# Nanobody variants against 1,4-dihydroxy-6-naphthoate synthase

The target, 1,4-dihydroxy-6-naphthoate synthase from Paenibacillus: MPHHNLNLFCKIYLDTDLDRAIVLSDISRAIGGQPGPYSSLVHGICDLDVIRNDDFNEQKRKVLPDGFLFSKYLIEIEPSKGIRTETYITTISRLLERLWERGYKAVASCDFEELLLNKGGYNQLQE

The starting nanobody: EVQLVESGGGLVQPGGSLRLSCAASGFTFSGQFDIGWVRRAPGKGEELVAYLFIRTGYTWYADSVKGRFTISADISKNTAYLQMNSLRVEDTAVYYCARGGGFSPSGSGFVYWGQGTLVTVSS

Co-folded model of the target and the binder:
């Protein structure tokens, strides 16, 4: 089974200079959910947080193809309890699509990148 | 510079236990980091066996080790652990500690790796 026992934790590296609150609002509009305390978003399919990336580096984030690893923010995502794997993965693909449509530089890093739209976005940054 | 140093490997009989340690330097374990244990057995590729995201406590285990291995971290000691119980001959491998975030575009996202510690399970 292609989806049997995947590691479903997902990081999305998000490179933007916008405030974290704006980023959370855009994510909420993209996939639903309600902002929670701190950097969290309460969502029935997945639980996510937007945090500052401790590896953030102003110069390195500009270098292709791997500069995304030094992005200003990380979106950290895990499935809500009891959610079907396919529904969770589809929601992450939708989030990525909406972020790209808004001009965000977003790249997913997870065990299931091959199942995401544009393989999580790495190839987009190489161009 | 980020460094990870594994220890605690050795020779053990089937059914035995070992606890591997992964001492970190160049960063402090914080809520945003993920830690994985990856093993490489002779003639086989790399296998992620255990995964932990520290802030939420999210864990994942490969089917081959589920119920026998436990990943954990002690933030005060800047150290991650892999408790390995009910060891089997097929668990024989070099075990690597790995931290997420780095230069790998691969699906795992691990780019900071230790040098490995050998675990040999043999009667």
């Amino acid at each position: 089974m292609p989806h049997h026992n995947l590691n479903l934790f997902c990081k999305i590296y998000l490179d933007t200079d916008l405030d974290r609150a704006i980023v959370l609002s855009d994510i909420s509009r993209a996939i639903g959910g309600q902002p929670g305390p701190y950097s969290s978003l309460v969502h029935g399919i997945c639980d996510l947080d937007v945090i500052r990336n401790d590896d953030f580096n102003e110069q390195k984030r500009k270098v292709l193809p791997d500069g995304f690893l030094f992005s200003k923010y990380l979106i950290e995502i895990e499935p809500s309890k009891g959610i079907r794997t396919e529904t969770y993965i589809t929601t992450i693909s939708r989030l990525l699509e909406r972020l790209w449509e808004r001009g965000y530089k977003a790249v997913a890093s997870c065990d299931f990148e091959e199942l995401l739209l544009n393989k999580g976005g790495y190839n987009q940054l190489q161009e | 510079e980020v460094q990870l140093v594994e220890s605690g490997g050795g020779l053990v009989q089937p059914g035995g236990s070992l606890r591997l340690s992964c001492a970190a330097s160049g960063f402090t374990f914080s809520g945003q980091f993920d830690i994985g244990w990856v093993r490489r057995a002779p003639g086989k590729g790399e296998e992620l066996v255990a995964y932990l995201f520290i802030r939420t406590g999210y864990t994942w285990y490969a089917d081959s080790v589920k119920g026998r291995f436990t990943i954990s971290a002690d933030i005060s000691k800047n150290t991650a652990y892999l408790q390995m119980n009910s060891l089997r001959v097929e668990d024989t491998a070099v075990y690597y500690c790995a931290r997420g975030g780095g230069f790998s575009p691969s699906g795992s996202g691990f780019v900071y790796w230790g040098q490995g510690t050998l675990v040999t399970v043999s009667s």

The site spans target strands carrying F9, K11, D49, I51, E76 and E78, bordered by loops containing N5, N7, D54 and D55. The binder's CDR1 meets K11 and D54, CDR2 lies over F9 and its neighbours, and CDR3 reaches D55 and Y122. Numbering is sequential along each chain and follows no antibody scheme.

All structures are computed, and each verdict on binding is a prediction from the modelled interface, not a measurement. Each design is compared with the parent sequence, meaning the best so far, and every mutation is in the binder.

1. Does G107N, at a CDR3 glycine that only grazes target E113, bring about stronger binding than that of the parent sequence? No, predicted binding is about the same, and the glycine stays. The asparagine rests against E113 and hydrogen-bonds to it, but binder Q32 loses a hydrogen bond to target D54, and binder P105 leaves target Y122. The gains and losses may simply cancel.

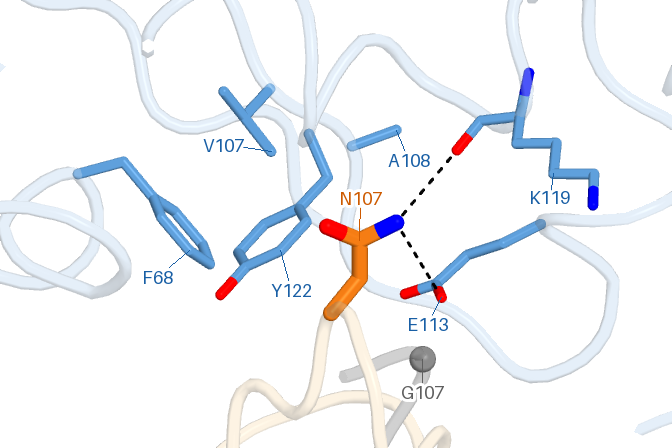
G107N near target F68, E113 and Y122, with the old binder laid onto the new pose, the old side chain gray, the new one orange and target residues blue. Here and below, any dashes link polar atoms that lie close in one sampled model; the discussion ignores those that don't recur across predictions.

2. In CDR3, P105 lies against target Y122. Could you tell me whether P105H tends to improve or spoil binding? It is predicted to spoil it badly, and the mutation is dropped. The design has no reliable placement on the target, so its contacts are unknown. A bulky, polar imidazole ring may be hard to accommodate at this point in the loop.

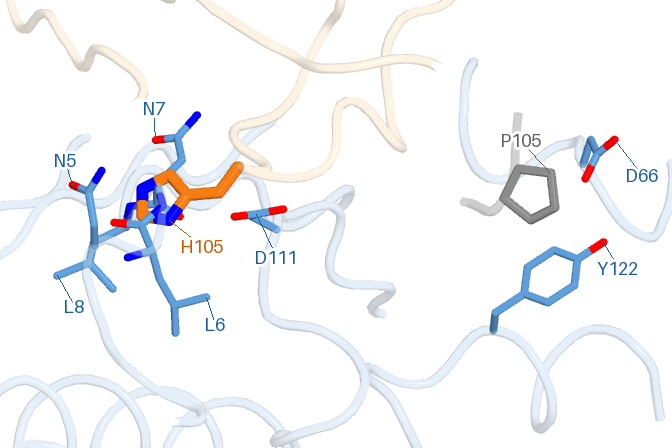
P105H laid onto the parent's pose, near target N7, D111 and Y122.

3. Is Y51L, which replaces a CDR2 tyrosine resting on target N7 and F9, an upgrade? No, it is a large predicted downgrade, so Y51 remains. No convincing complex emerges. Leucine is hydrophobic but shorter and branched, and probably cannot reproduce the fit of a flat aromatic ring against F9.

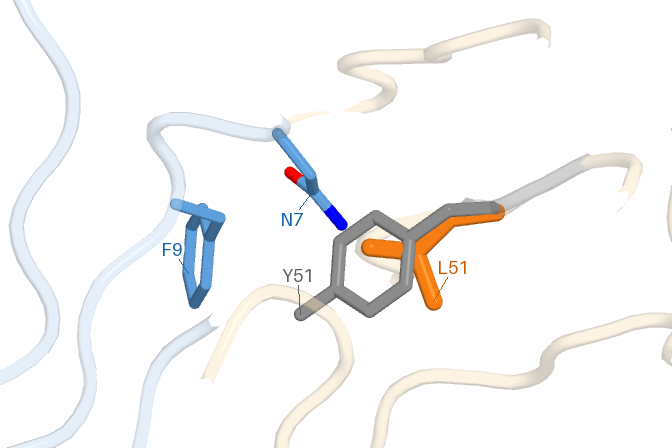
Y51L superimposed on the parent's pose, beside target N7 and F9.

4. In CDR1, D34 forms a salt bridge with target K11. Does D34A strengthen binding? No, predicted binding weakens sharply, and the aspartate is kept. The design finds no dependable binding position. Alanine has no charge to offer the lysine, which could be left partly buried without a partner.

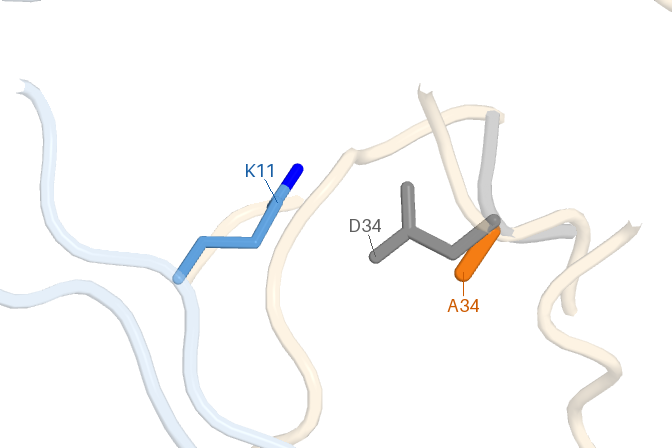
D34A and target K11, shown in the parent's pose.

5. The CDR2 residue Y58 hydrogen-bonds to target N7 and the backbone of L8, while lying against F9 and E78. Is Y58M likely to improve or spoil binding? It is expected to spoil it severely, and the parent sequence stands. How this design would sit is uncertain. Methionine has neither the hydroxyl nor the rigid ring, so it plausibly gives up both the hydrogen bonds and the close fit.

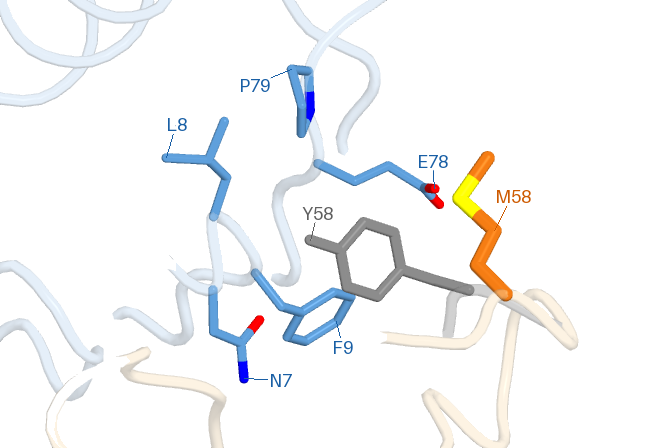
Y58M laid onto the parent's pose, among target N7, L8, F9 and E78.

6. Is R99N, at the CDR3 arginine that makes a salt bridge with target D55, an upgrade? No, the prediction is a steep downgrade, and R99 stays. There is no trustworthy complex to inspect. Asparagine is neutral and much shorter, so loss of the charge pair with D55 is the likely cause.

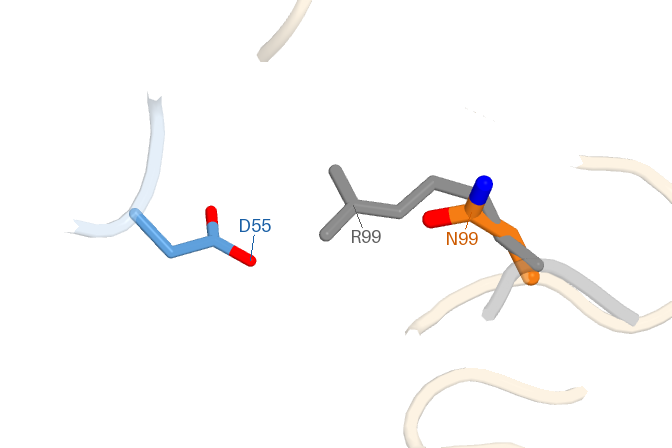
R99N and target D55, shown in the parent's pose.

7. Does F110R, at a CDR3 phenylalanine with no consistent target contact, bring about stronger binding? Yes, stronger binding is predicted, and this design becomes the parent sequence. The arginine makes no lasting contact either. Elsewhere, binder S104 now touches and hydrogen-bonds to target E113, and binder S108 replaces P105 against target Y122, while binder D63 loses its hydrogen bond to target H4. The benefit may be indirect, through a rearranged CDR3 or added positive charge near an acidic site.

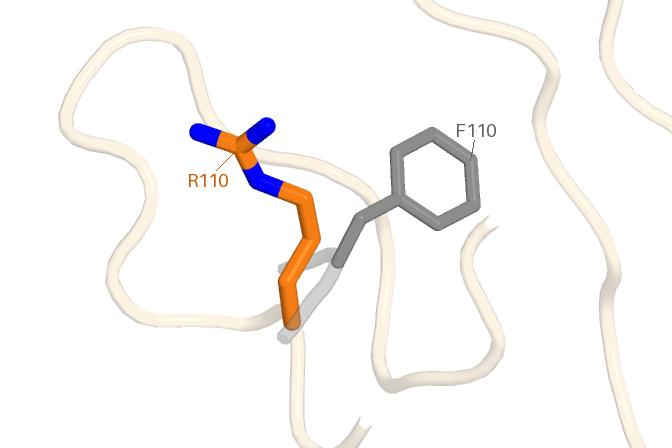
F110R, with no target residue near enough to be drawn.

8. In CDR2, R55 forms salt bridges with target D49 and E76. Would you say R55L tends to improve or spoil binding? It spoils predicted binding by a wide margin and is discarded. The design cannot be placed with confidence. Leucine presumably leaves these neighbouring carboxylates facing a hydrophobic group, with nothing to balance their charge.

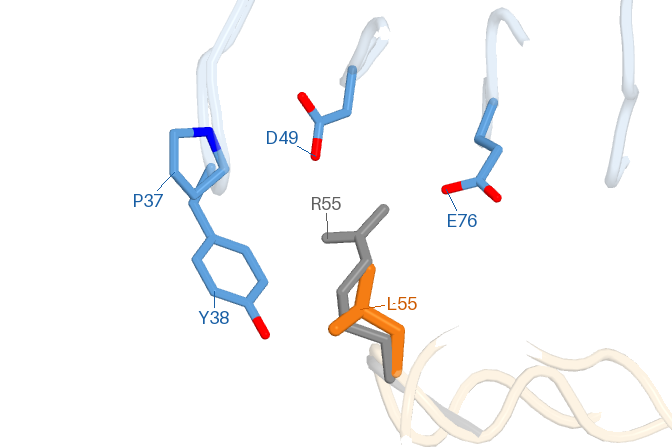
R55L superimposed on the parent's pose, near target Y38, D49 and E76.

9. Is V111D, where the CDR3 valine nestles against target L69, an upgrade? No, it is a major computed downgrade, and the valine is retained. No clear binding arrangement results. Aspartate is costly to pull out of water, and a leucine neighbour offers nothing in return, which may explain the drop.

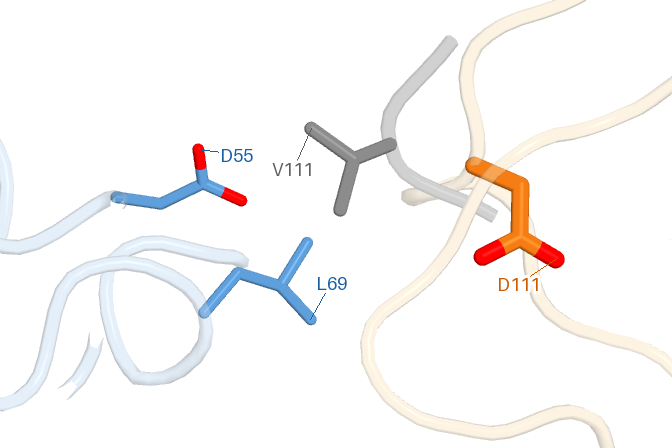
V111D laid onto the parent's pose, near target D55 and L69.

10. In CDR3, G102 lightly brushes target K11 and S109. Does G102H give stronger binding than the parent sequence? No, modelled binding weakens, so the glycine stays. The histidine presses on S109 and the binder shifts. Binder Y51 trades its packing against target N7 and F9 for a hydrogen bond to D111, and binder F53 comes away from target E76. Binder Y58 and V111 gain packing against target N7 and F70, respectively. The added bulk seems to push CDR2 out of a better fit.

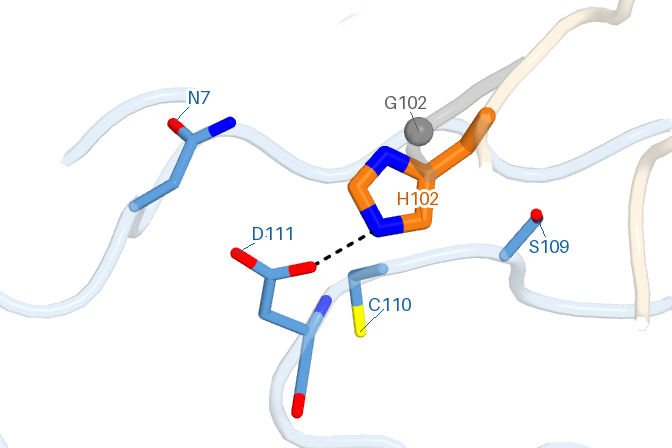
G102H with target N7, S109, C110 and D111.

11. Returning to the CDR1 aspartate that pairs with target K11, does D34Y tend to improve or spoil binding? It is predicted to spoil it greatly, and D34 remains. No credible placement is found. Small alanine and large tyrosine fare alike here, which suggests that the negative charge is what matters.

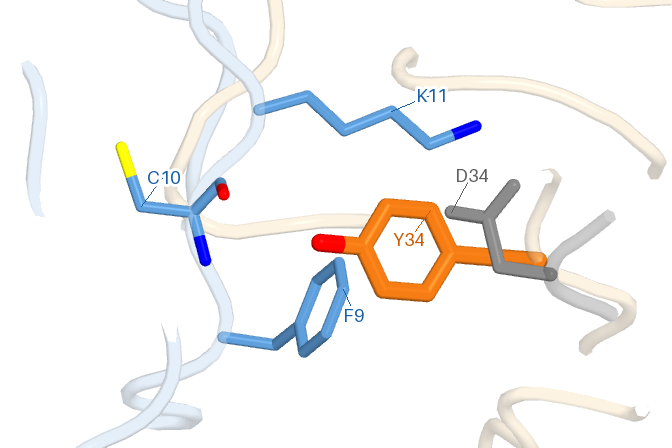
D34Y in the parent's pose, beside target F9, C10 and K11.

12. Is F33T, at a CDR1 phenylalanine in only glancing contact with target D54, an upgrade? Yes, it is a predicted upgrade, and it joins F110R in the parent sequence. The threonine has no persistent target contact, so the contacts do not explain the gain. A smaller side chain might help the flanking binder residues Q32 and D34 settle against the target.

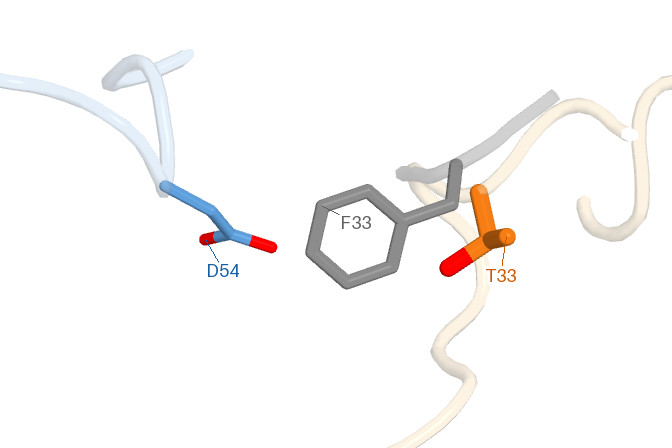
F33T beside target D54.

13. The backbone of G101, in CDR3, hydrogen-bonds to target S109. Does G101A bring about stronger binding? No, computed binding roughly matches that of the parent sequence, which is kept. The hydrogen bond disappears, and the alanine just skims target Y13, L69 and S109. Those light contacts may offset the loss, or the bond may contribute little.

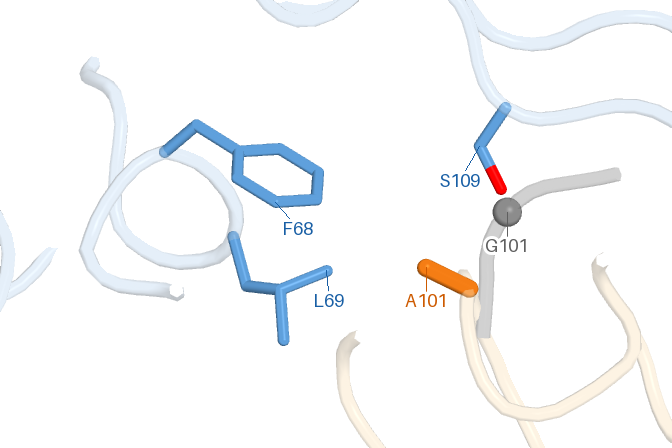
G101A near target F68, L69 and S109, with the old binder laid onto the new pose.

14. In the current parent sequence, P105 of CDR3 rests on target D111. Could you tell me whether P105I tends to improve or spoil binding? It is expected to improve it, and it is carried forward with F33T/F110R. The isoleucine holds no regular contact with the target, so the reason is unclear. Given the result with histidine, a nonpolar, beta-branched residue may support a loop shape that the polar ring does not.

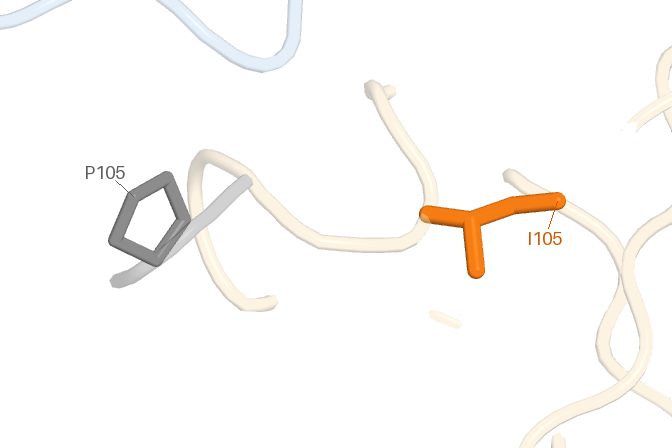
P105I, with the old binder laid onto the new pose and no target residue close enough to show.

15. In CDR2, Y58 still hydrogen-bonds to target N7 and the L8 backbone and leans on F9 and E78. Is Y58I an upgrade? No, it is a severe predicted downgrade, and the tyrosine stays. As with methionine, no reliable complex emerges. Hydrophobicity alone appears insufficient, although these designs do not separate the value of the ring from that of its hydroxyl.

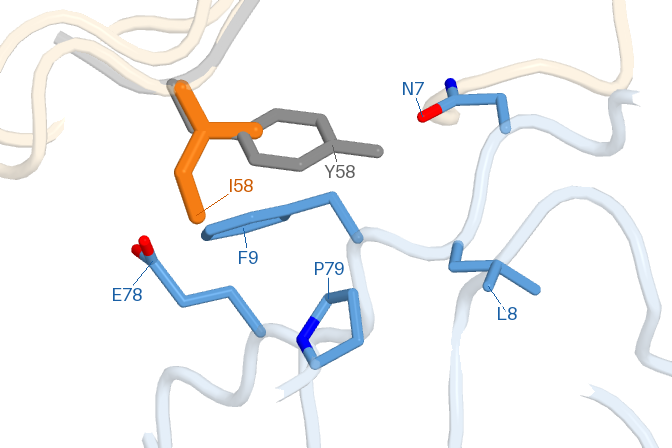
Y58I laid onto the parent's pose, among target N7, L8, F9 and E78.

The best design overall is F33T/P105I/F110R. Its predicted binding is far better than that of the starting nanobody, and its interface is modelled with moderate confidence.

Its sequence: EVQLVESGGGLVQPGGSLRLSCAASGFTFSGQTDIGWVRRAPGKGEELVAYLFIRTGYTWYADSVKGRFTISADISKNTAYLQMNSLRVEDTAVYYCARGGGFSISGSGRVYWGQGTLVTVSS

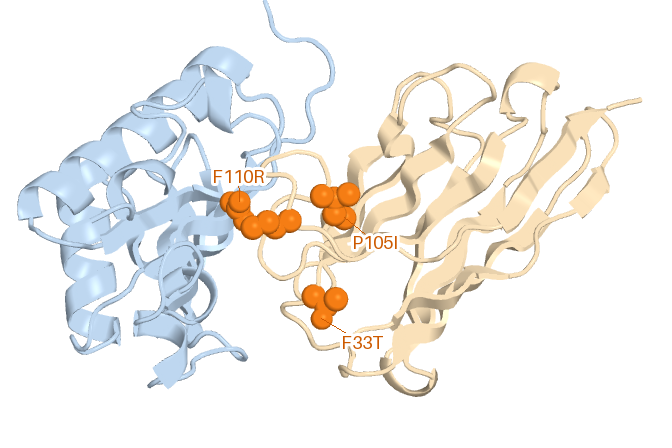
The whole final complex, with the target pale blue, the binder pale orange and the side chains of F33T/P105I/F110R as orange spheres.

What does this target want from a binder? The predictions favor matched charges around an aromatic patch. The charges are binder D34 opposite target K11, binder R55 opposite target D49 and E76, and binder R99 opposite target D55. The patch calls for tyrosines at binder positions 51 and 58, over target N7 and F9, with Y58 also bonding to the L8 backbone. Nonpolar V111 suits target L69. Binder Q32, F53 and W60 also sit in the modelled interface, but no mutation tests them.

The predictions argue against neutralizing the salt bridges, swapping either tyrosine for an aliphatic residue, placing an acid at 111, or putting histidine at 102 or 105. Extra contacts alone, as with asparagine at 107, need not help. They favor keeping the central contacts intact and adjusting the loops around them, with threonine at 33, isoleucine at 105 and arginine at 110, none of which steadily touches the target.